Side-chain requirements of a minibinder against Duf724 domain-containing protein 6

The target, Duf724 domain-containing protein 6 from Quercus suber, was represented by this sequence, possibly a single domain: MASMLRRGDEVEVCSKQVGFVGSYYAATVITNIGNHSYAVRYKNLVTEEDQSQPLTEIVAADEVRPMPPKVSATGFSLYDAVDAYDNDGWWVGAISGKRGSDHYYVFFNTYGVEILYPLSRLRPHL

The starting design was a 65-residue minibinder: MSAEEEEFEEEFEEIEKFAKNARGIIKEIALALLDNLYMFAKSAGLPRSYLRRVEKLIEEVENSQ

Predicted complex (target, then binder):
């Protein structure tokens, strides 16, 4: 049997919503609601109506993963798969260039955009 | 409503949900999706009002901070 997520587990959600495809947003499991679904509470996203209230959502089990281990990288090579931290979440892209010793261009193939990020906002894509 | 008009409305509404206060990568995503929607509407021969709706939202996104 595959491992089941439990209340309080730290996870990341890979949303299928337009504008969020290719992102991972940190959340905590509220409960398993059955039928391969979980209720989660986002760590850094809030409701539109009340920006002091964390957003909650029902997500499919295949849209959620355990929080990955933190990995430090001292640099990246061209075409490395990376996540770039932006808008309170991690966005999947690939290294497309380097500027100076500590900044990298990241290409987000899903959207056809390229953005410059400091190394401190990048992690290896696992 | 035609299939193309229905597809346009669905996509426009989805983009509109996240676009008006977008920053960083989300702003760039919104603009890229709107460019694609504009090209879709134009190639499908949709009425000019559809193109103007996309142009207006592009302006709103470009002017957001």
């Amino acid at each position: 049997m595959a491992s089941m997520l439990r209340r309080g587990d730290e996870v990341e959600v890979c949303s299928k919503q337009v504008g969020f495809v290719g992102s991972y947003y940190a959340a905590t499991v509220i409960t398993n609601i059955g039928n391969h679904s979980y209720a989660v509470r986002y760590k850094n996203l809030v409701t539109e109506e009340d920006q002091s209230q964390p957003l909650t959502e029902i997500v499919a089990a295949d849209e959620v993963r355990p929080m990955p281990p933190k990995v430090s990288a001292t640099g990246f090579s061209l075409y490395d798969a990376v996540d770039a931290y932006d808008n309170d979440g991690w966005w999947v892209g690939a290294i497309s260039g380097k500027r100076g010793s500590d900044h990298y261009y990241v290409f987000f193939n899903t959207y056809g955009v390229e953005i410059l990020y400091p190394l401190s906002r990048l992690r290896p894509h696992l | 409503m035609s299939a193309e008009e229905e597809e346009f409305e669905e996509e426009f509404e989805e983009i509109e949900k996240f676009a008006k206060n977008a920053r960083g990568i989300i702003k760039e995503i919104a603009l890229a999706l709107l460019d694609n929607l504009y090209m879709f509407a134009k190639s499908a021969g949709l009425p000019r009002s559809y193109l103007r709706r996309v142009e207006k939202l592009i302006e709103e996104v470009e002017n957001s901070q």

The site combined target strands carrying Asp86, Trp91, Phe108, Val113 and Ile115 with loops carrying Val18, Gly19, Phe20, Asn87 and Tyr111. The binder's first helix laid Phe18 against target Val18 and Gly19, and the backbone of its loop residue Arg23 hydrogen-bonded to target Asn87. Its second helix presented Ile25, Ile26 and Ile29 around target Trp91, with Glu28 against target Val113 and Ile115.

All structures and effects on binding were computed from modelled interfaces, not measured. Each variant was made from, and compared with, the best design so far, called the template.

The mutation I15V left predicted affinity essentially unchanged and was not kept. Neither isoleucine nor valine at this position in the first helix made steady contact with the target, so the missing carbon probably mattered little.

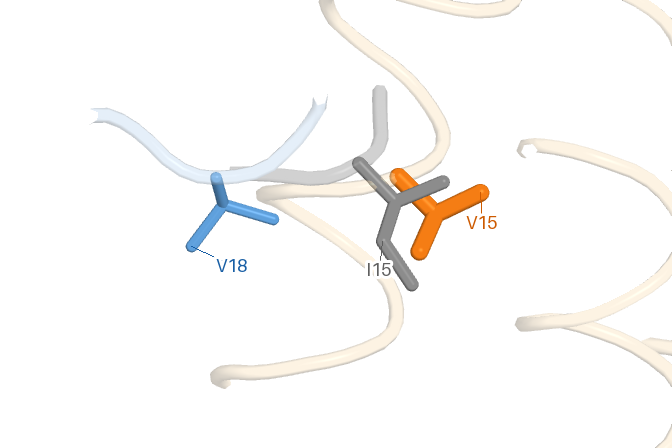
I15V near target Val18, with the old side chain in gray, the new one in orange and target residues in blue. The close-ups each come from a single predicted structure, whose polar contacts are dashed; the text counts only contacts that most of the models share.

I25N was predicted to impair binding severely. Binder Ile25 had packed against target Asp86, Trp91, Phe108 and Ile115, while its backbone hydrogen-bonded to Asp86. The asparagine variant could not be placed reliably, suggesting that a short polar amide was a poor substitute in these largely hydrophobic surroundings.

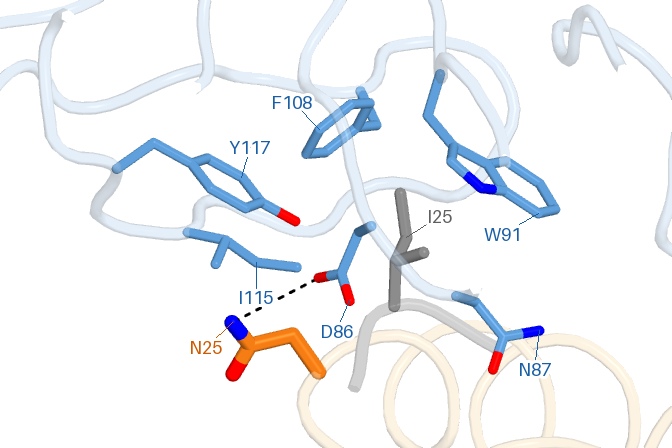
I25N among target Asp86, Asn87, Trp91, Phe108, Ile115 and Tyr117.

With K17F and I26F together, predicted affinity was much lower. Binder Lys17 had made no steady contact, whereas Ile26 had rested on target Phe20, Asn87 and Trp91. A rigid ring might have crowded that space, but the variant's position was uncertain and the two mutations could not be separated.

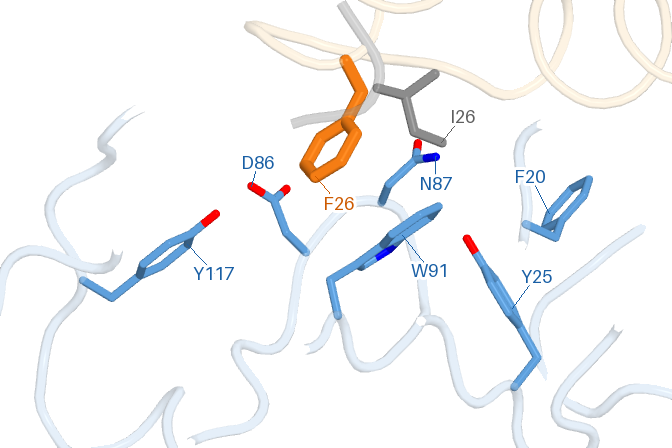
I26F beside target Phe20, Tyr25, Asp86, Asn87, Trp91 and Tyr117.

I29L also gave far lower predicted affinity. Binder Ile29 had packed against the rings of target Trp91 and Tyr111, and no dependable arrangement emerged with leucine. Since the two side chains differ in branching but hardly in volume, shape appeared to matter here.

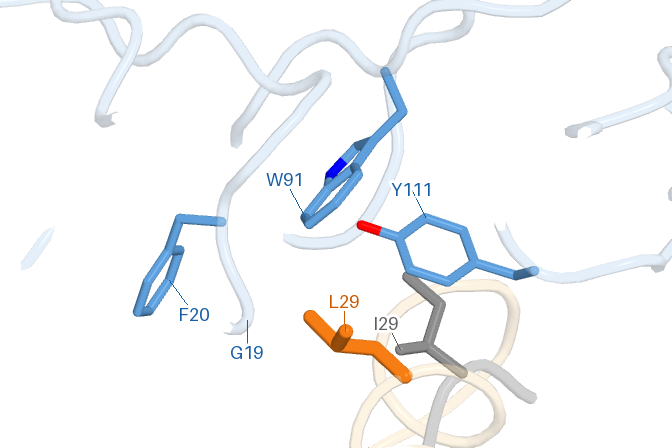
I29L with target Gly19, Phe20, Trp91 and Tyr111.

Predicted affinity was lower with I25R, and the binding mode became uncertain. Although arginine can pair with an acid such as target Asp86, it put a charge where isoleucine had met Trp91, Phe108 and Ile115, probably an unfavorable exchange.

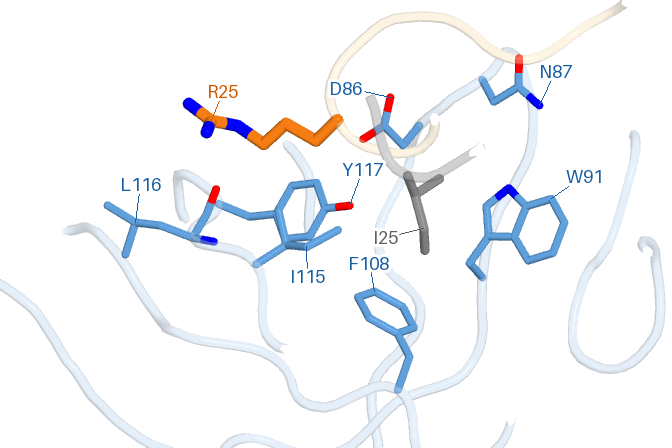
I25R among target Asp86, Asn87, Trp91, Phe108, Ile115, Leu116 and Tyr117.

The pair I25K and L33Q was predicted to impair binding. Lysine brought a charge to the hydrophobic seat of binder Ile25, and glutamine replaced a leucine that only grazed target Val18 and Tyr111. The modelled complex was unreliable. Position 25 seemed the likelier cause, although this variant did not isolate it.

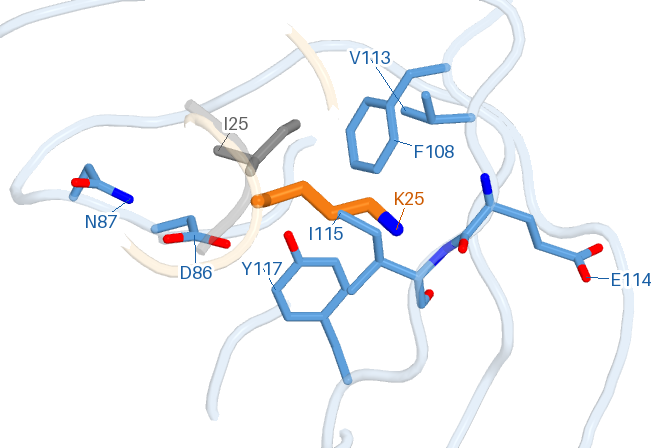
I25K, laid onto the template's pose, with target Asp86, Asn87, Phe108, Val113, Glu114, Ile115 and Tyr117.

I26N lowered predicted affinity sharply and left the binder without a well-defined placement. Asparagine offers less nonpolar surface than isoleucine, and may have been unable to cover target Phe20 and Trp91.

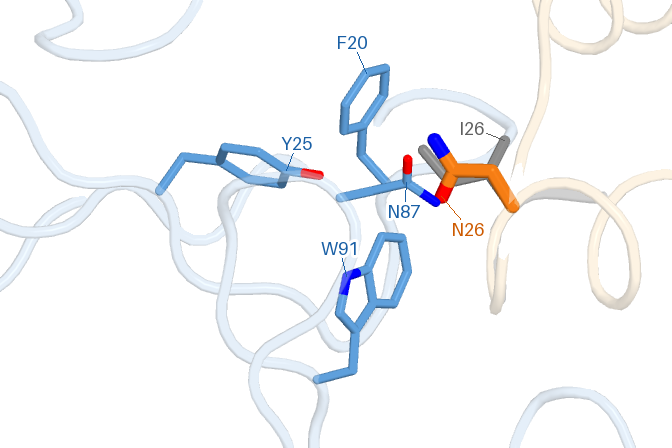
I26N beside target Phe20, Tyr25, Asn87 and Trp91.

For I29A, the prediction was a large impairment of binding, again without a trustworthy complex. A methyl group probably could not fill the space isoleucine had occupied against target Trp91 and Tyr111. Thus neither shortening nor reshaping this side chain had been tolerated.

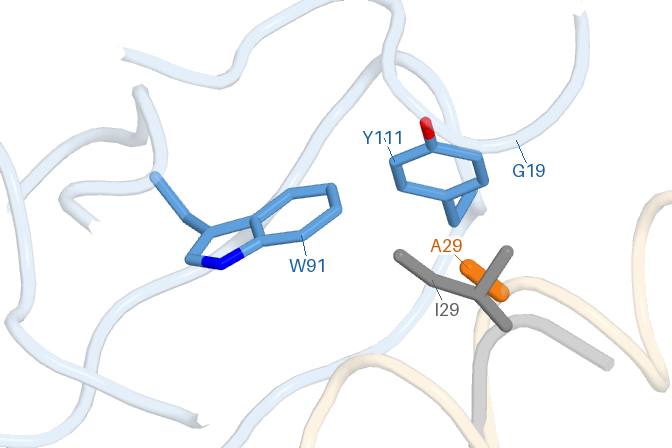
I29A with target Gly19, Trp91 and Tyr111.

I26K was predicted to improve binding, and this variant became the template. Lysine retained the packing on target Asn87 and Trp91 but gave up target Phe20, while binder Phe18 gained contacts with Phe20 and Trp91. Unlike asparagine, lysine has a long, flexible hydrocarbon stem, which could lie against tryptophan while leaving its charge exposed. It may also have made room for binder Phe18.

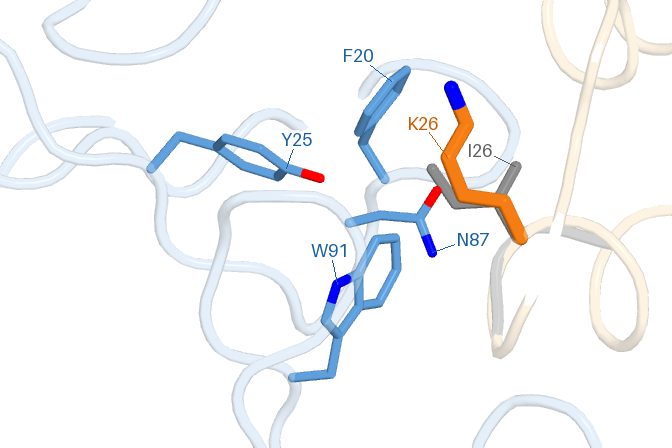
I26K beside target Phe20, Tyr25, Asn87 and Trp91.

Adding E14K and N36R gave higher predicted affinity, and both were carried forward. Binder Lys14 packed on target Val18, as glutamate had. In the second helix, Asn36 had made no steady contact, but arginine packed on target Tyr111 and hydrogen-bonded to the backbone of Thr110 and Tyr111. Its reach and hydrogen-bond donors suited that loop, although the gain could be assigned only to the pair.

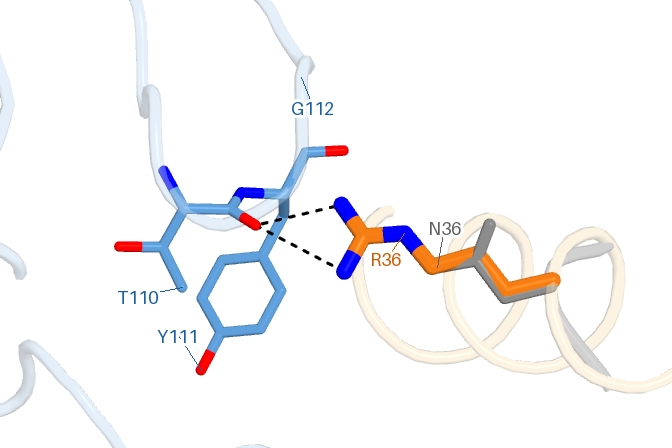
N36R at target Thr110, Tyr111 and Gly112.

I25L made little difference to predicted affinity, and the template kept isoleucine. Leucine packed on the same four target residues, though the backbone hydrogen bond to Asp86 was lost. Binder Phe18 also left target Trp91, and binder Glu28 left target Ile115. Preserving aliphatic bulk apparently sufficed here, unlike at position 29.

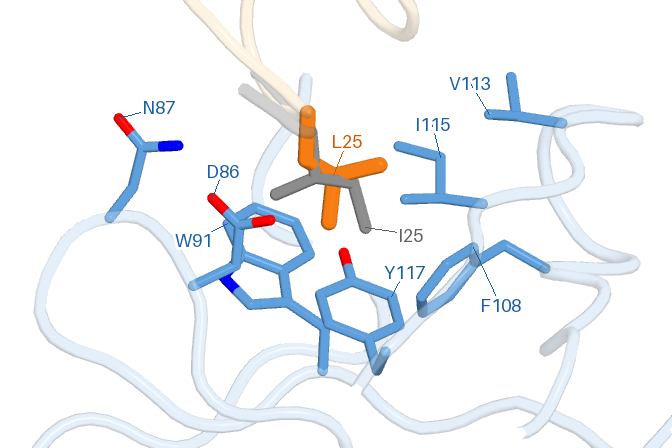
I25L among target Asp86, Asn87, Trp91, Phe108, Val113, Ile115 and Tyr117.

Predicted affinity was much lower after A32L. Binder Ala32, in the second helix, had only brushed target Tyr111 and Val113, and the leucine variant could not be positioned with confidence. That light contact may have marked a gap too narrow for a larger side chain.

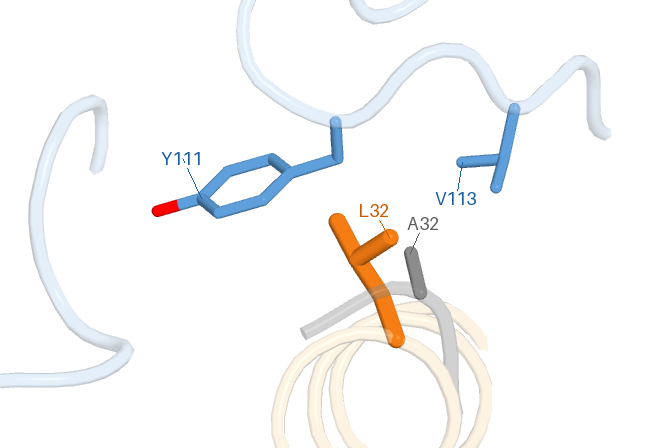
A32L facing target Tyr111 and Val113.

E11M raised predicted affinity and entered the template. Binder Glu11, in the first helix, had scarcely reached target Val18, whereas methionine packed against it. A flexible nonpolar side chain was presumably a better partner for valine than a carboxylate.

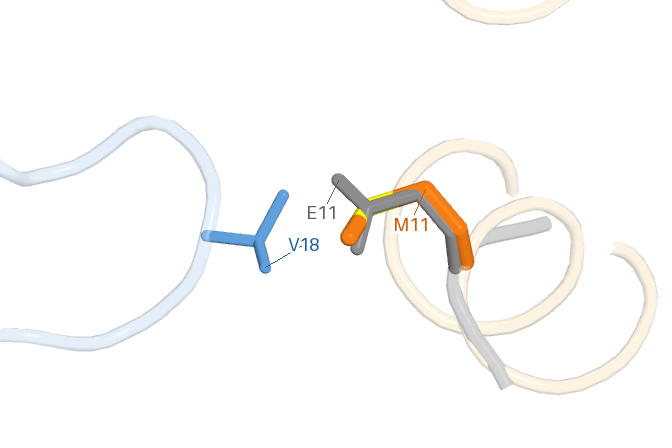
E11M next to target Val18.

Combining I25V and I29F was predicted to impair binding greatly, and no reliable complex resulted. Valine shortened the side chain facing target Phe108 and Ile115, while phenylalanine enlarged the one facing Trp91 and Tyr111. Either a cavity or crowding could have been responsible.

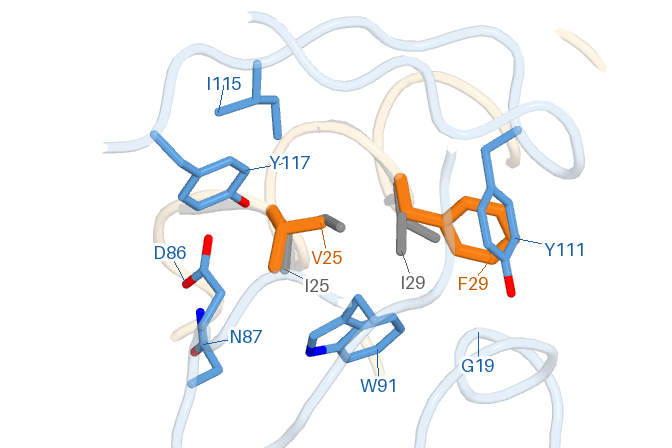
I25V and I29F, laid onto the template's pose, with target Gly19, Asp86, Asn87, Trp91, Tyr111, Ile115 and Tyr117.

With K26P, predicted affinity fell steeply and the binder's placement became doubtful. Proline lacks the long stem that had lain on target Asn87 and Trp91, and its constrained backbone may also have disturbed the start of the second helix.

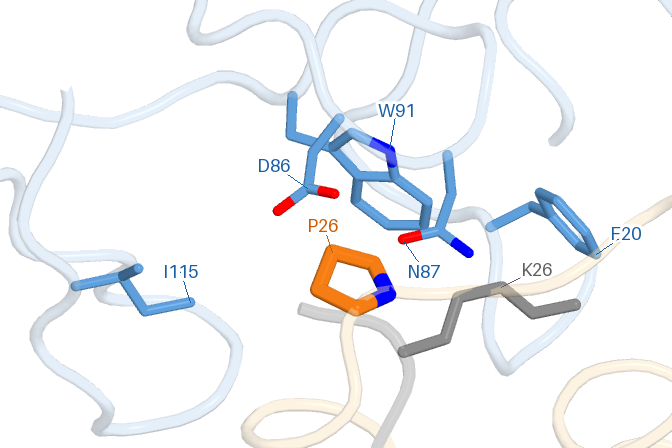
K26P with target Phe20, Asp86, Asn87, Trp91 and Ile115.

F18I gave far lower predicted affinity. In the template, binder Phe18 lay on target Gly19 and Phe20, whereas isoleucine met Val18 and Gly19. Binder Lys26 gained a hydrogen bond to the Gly19 backbone, and binder Ala32 packed on target Tyr111. These additions apparently did not compensate for losing a flat ring against the glycine and its aromatic neighbor.

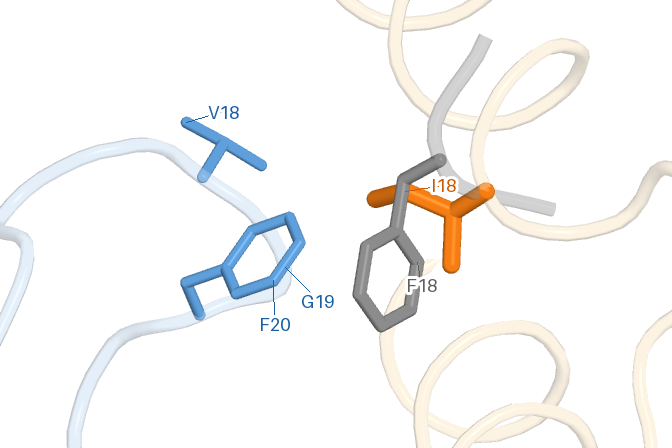
F18I over target Val18, Gly19 and Phe20.

I25T was predicted to impair binding markedly and yielded no convincing complex. Threonine branches like isoleucine but is smaller and carries a hydroxyl. Given that leucine had been tolerated, nonpolar bulk against target Trp91, Phe108 and Ile115 seemed more important than branching.

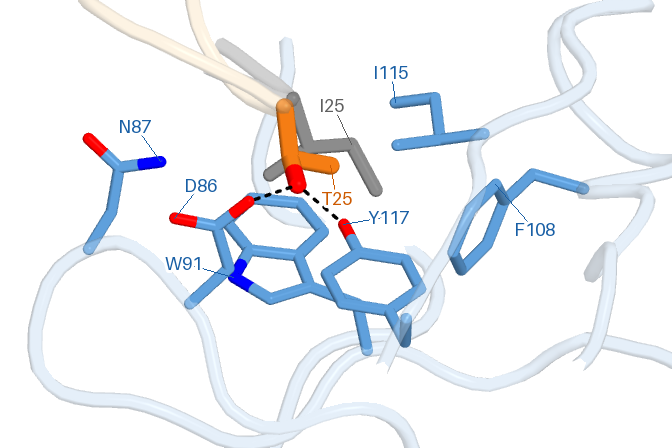
I25T among target Asp86, Asn87, Trp91, Phe108, Ile115 and Tyr117.

Predicted affinity was also far lower for F18W. Tryptophan kept the contacts with target Gly19 and Phe20, and binder Ala32 gained packing on target Tyr111, but binder Lys26 lost target Trp91. The larger ring may have displaced the lysine, although the contacts alone did not explain so large an effect.

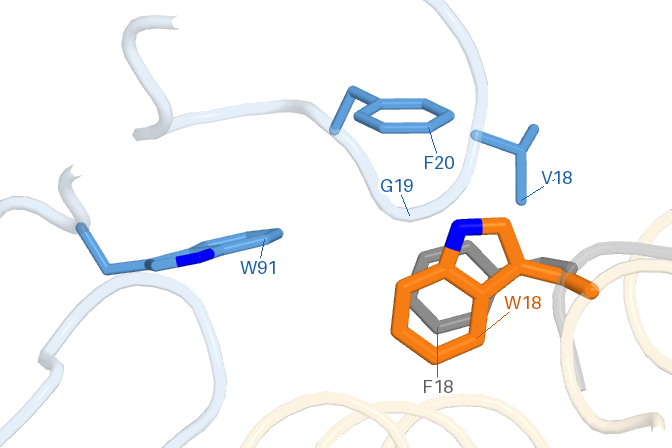
F18W with target Val18, Gly19, Phe20 and Trp91.

F18A together with K26L greatly reduced predicted affinity. Alanine made only glancing contact with target Val18 and Gly19, and binder Met11 lost its packing on Val18. Leucine kept target Asn87 and Trp91 and added Phe20. Loss of the ring was a plausible cause, given the other mutations at position 18, but leucine's contribution remained unknown.

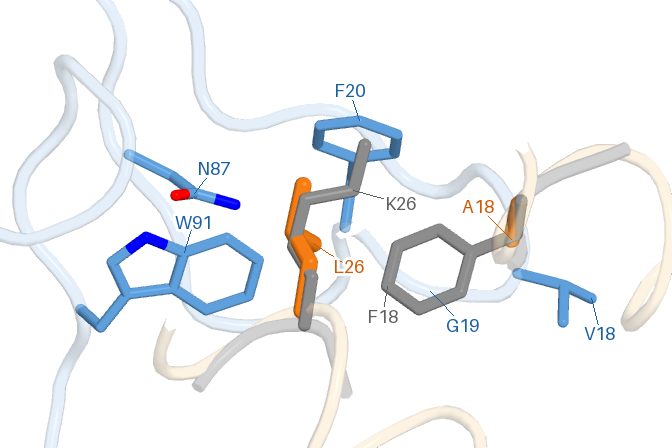
F18A and K26L with target Val18, Gly19, Phe20, Asn87 and Trp91.

The best design overall carried E11M, E14K, I26K and N36R: MSAEEEEFEEMFEKIEKFAKNARGIKKEIALALLDRLYMFAKSAGLPRSYLRRVEKLIEEVENSQ

Its predicted affinity was much higher than that of the starting design, and its interface was modelled with confidence. In this complex, binder Leu33 packed on target Tyr111, and binder Arg36 retained its hydrogen bond to the Thr110 backbone.

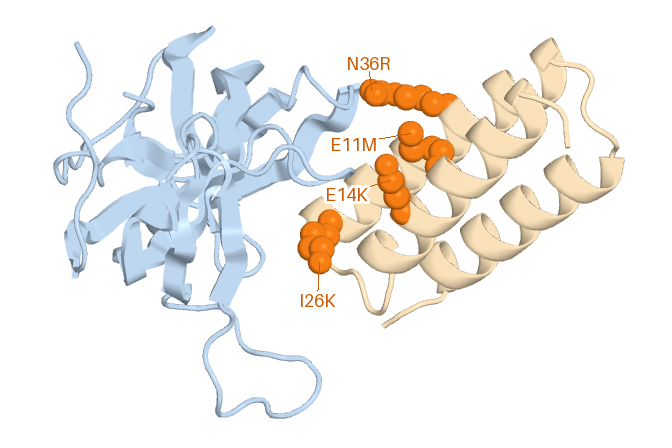
The whole final complex, with the target in pale blue, the binder in pale orange and side chains that differ from the start as orange spheres.

The predictions favored a closely fitted core around target Trp91. Binder position 25 called for isoleucine or leucine against Trp91, Phe108 and Ile115, and position 29 for isoleucine against Trp91 and Tyr111. Lysine was preferred at position 26, along target Asn87 and Trp91, and phenylalanine at position 18, over target Gly19 and Phe20. At the edges, they favored methionine at position 11 against target Val18 and, as a pair, lysine at 14 and arginine at 36, the latter reaching the target's Thr110 backbone. They argued against polar or charged residues at 25, asparagine or proline at 26, added bulk at 32, and changes of size or shape at 18 and 29, even when the replacement was hydrophobic.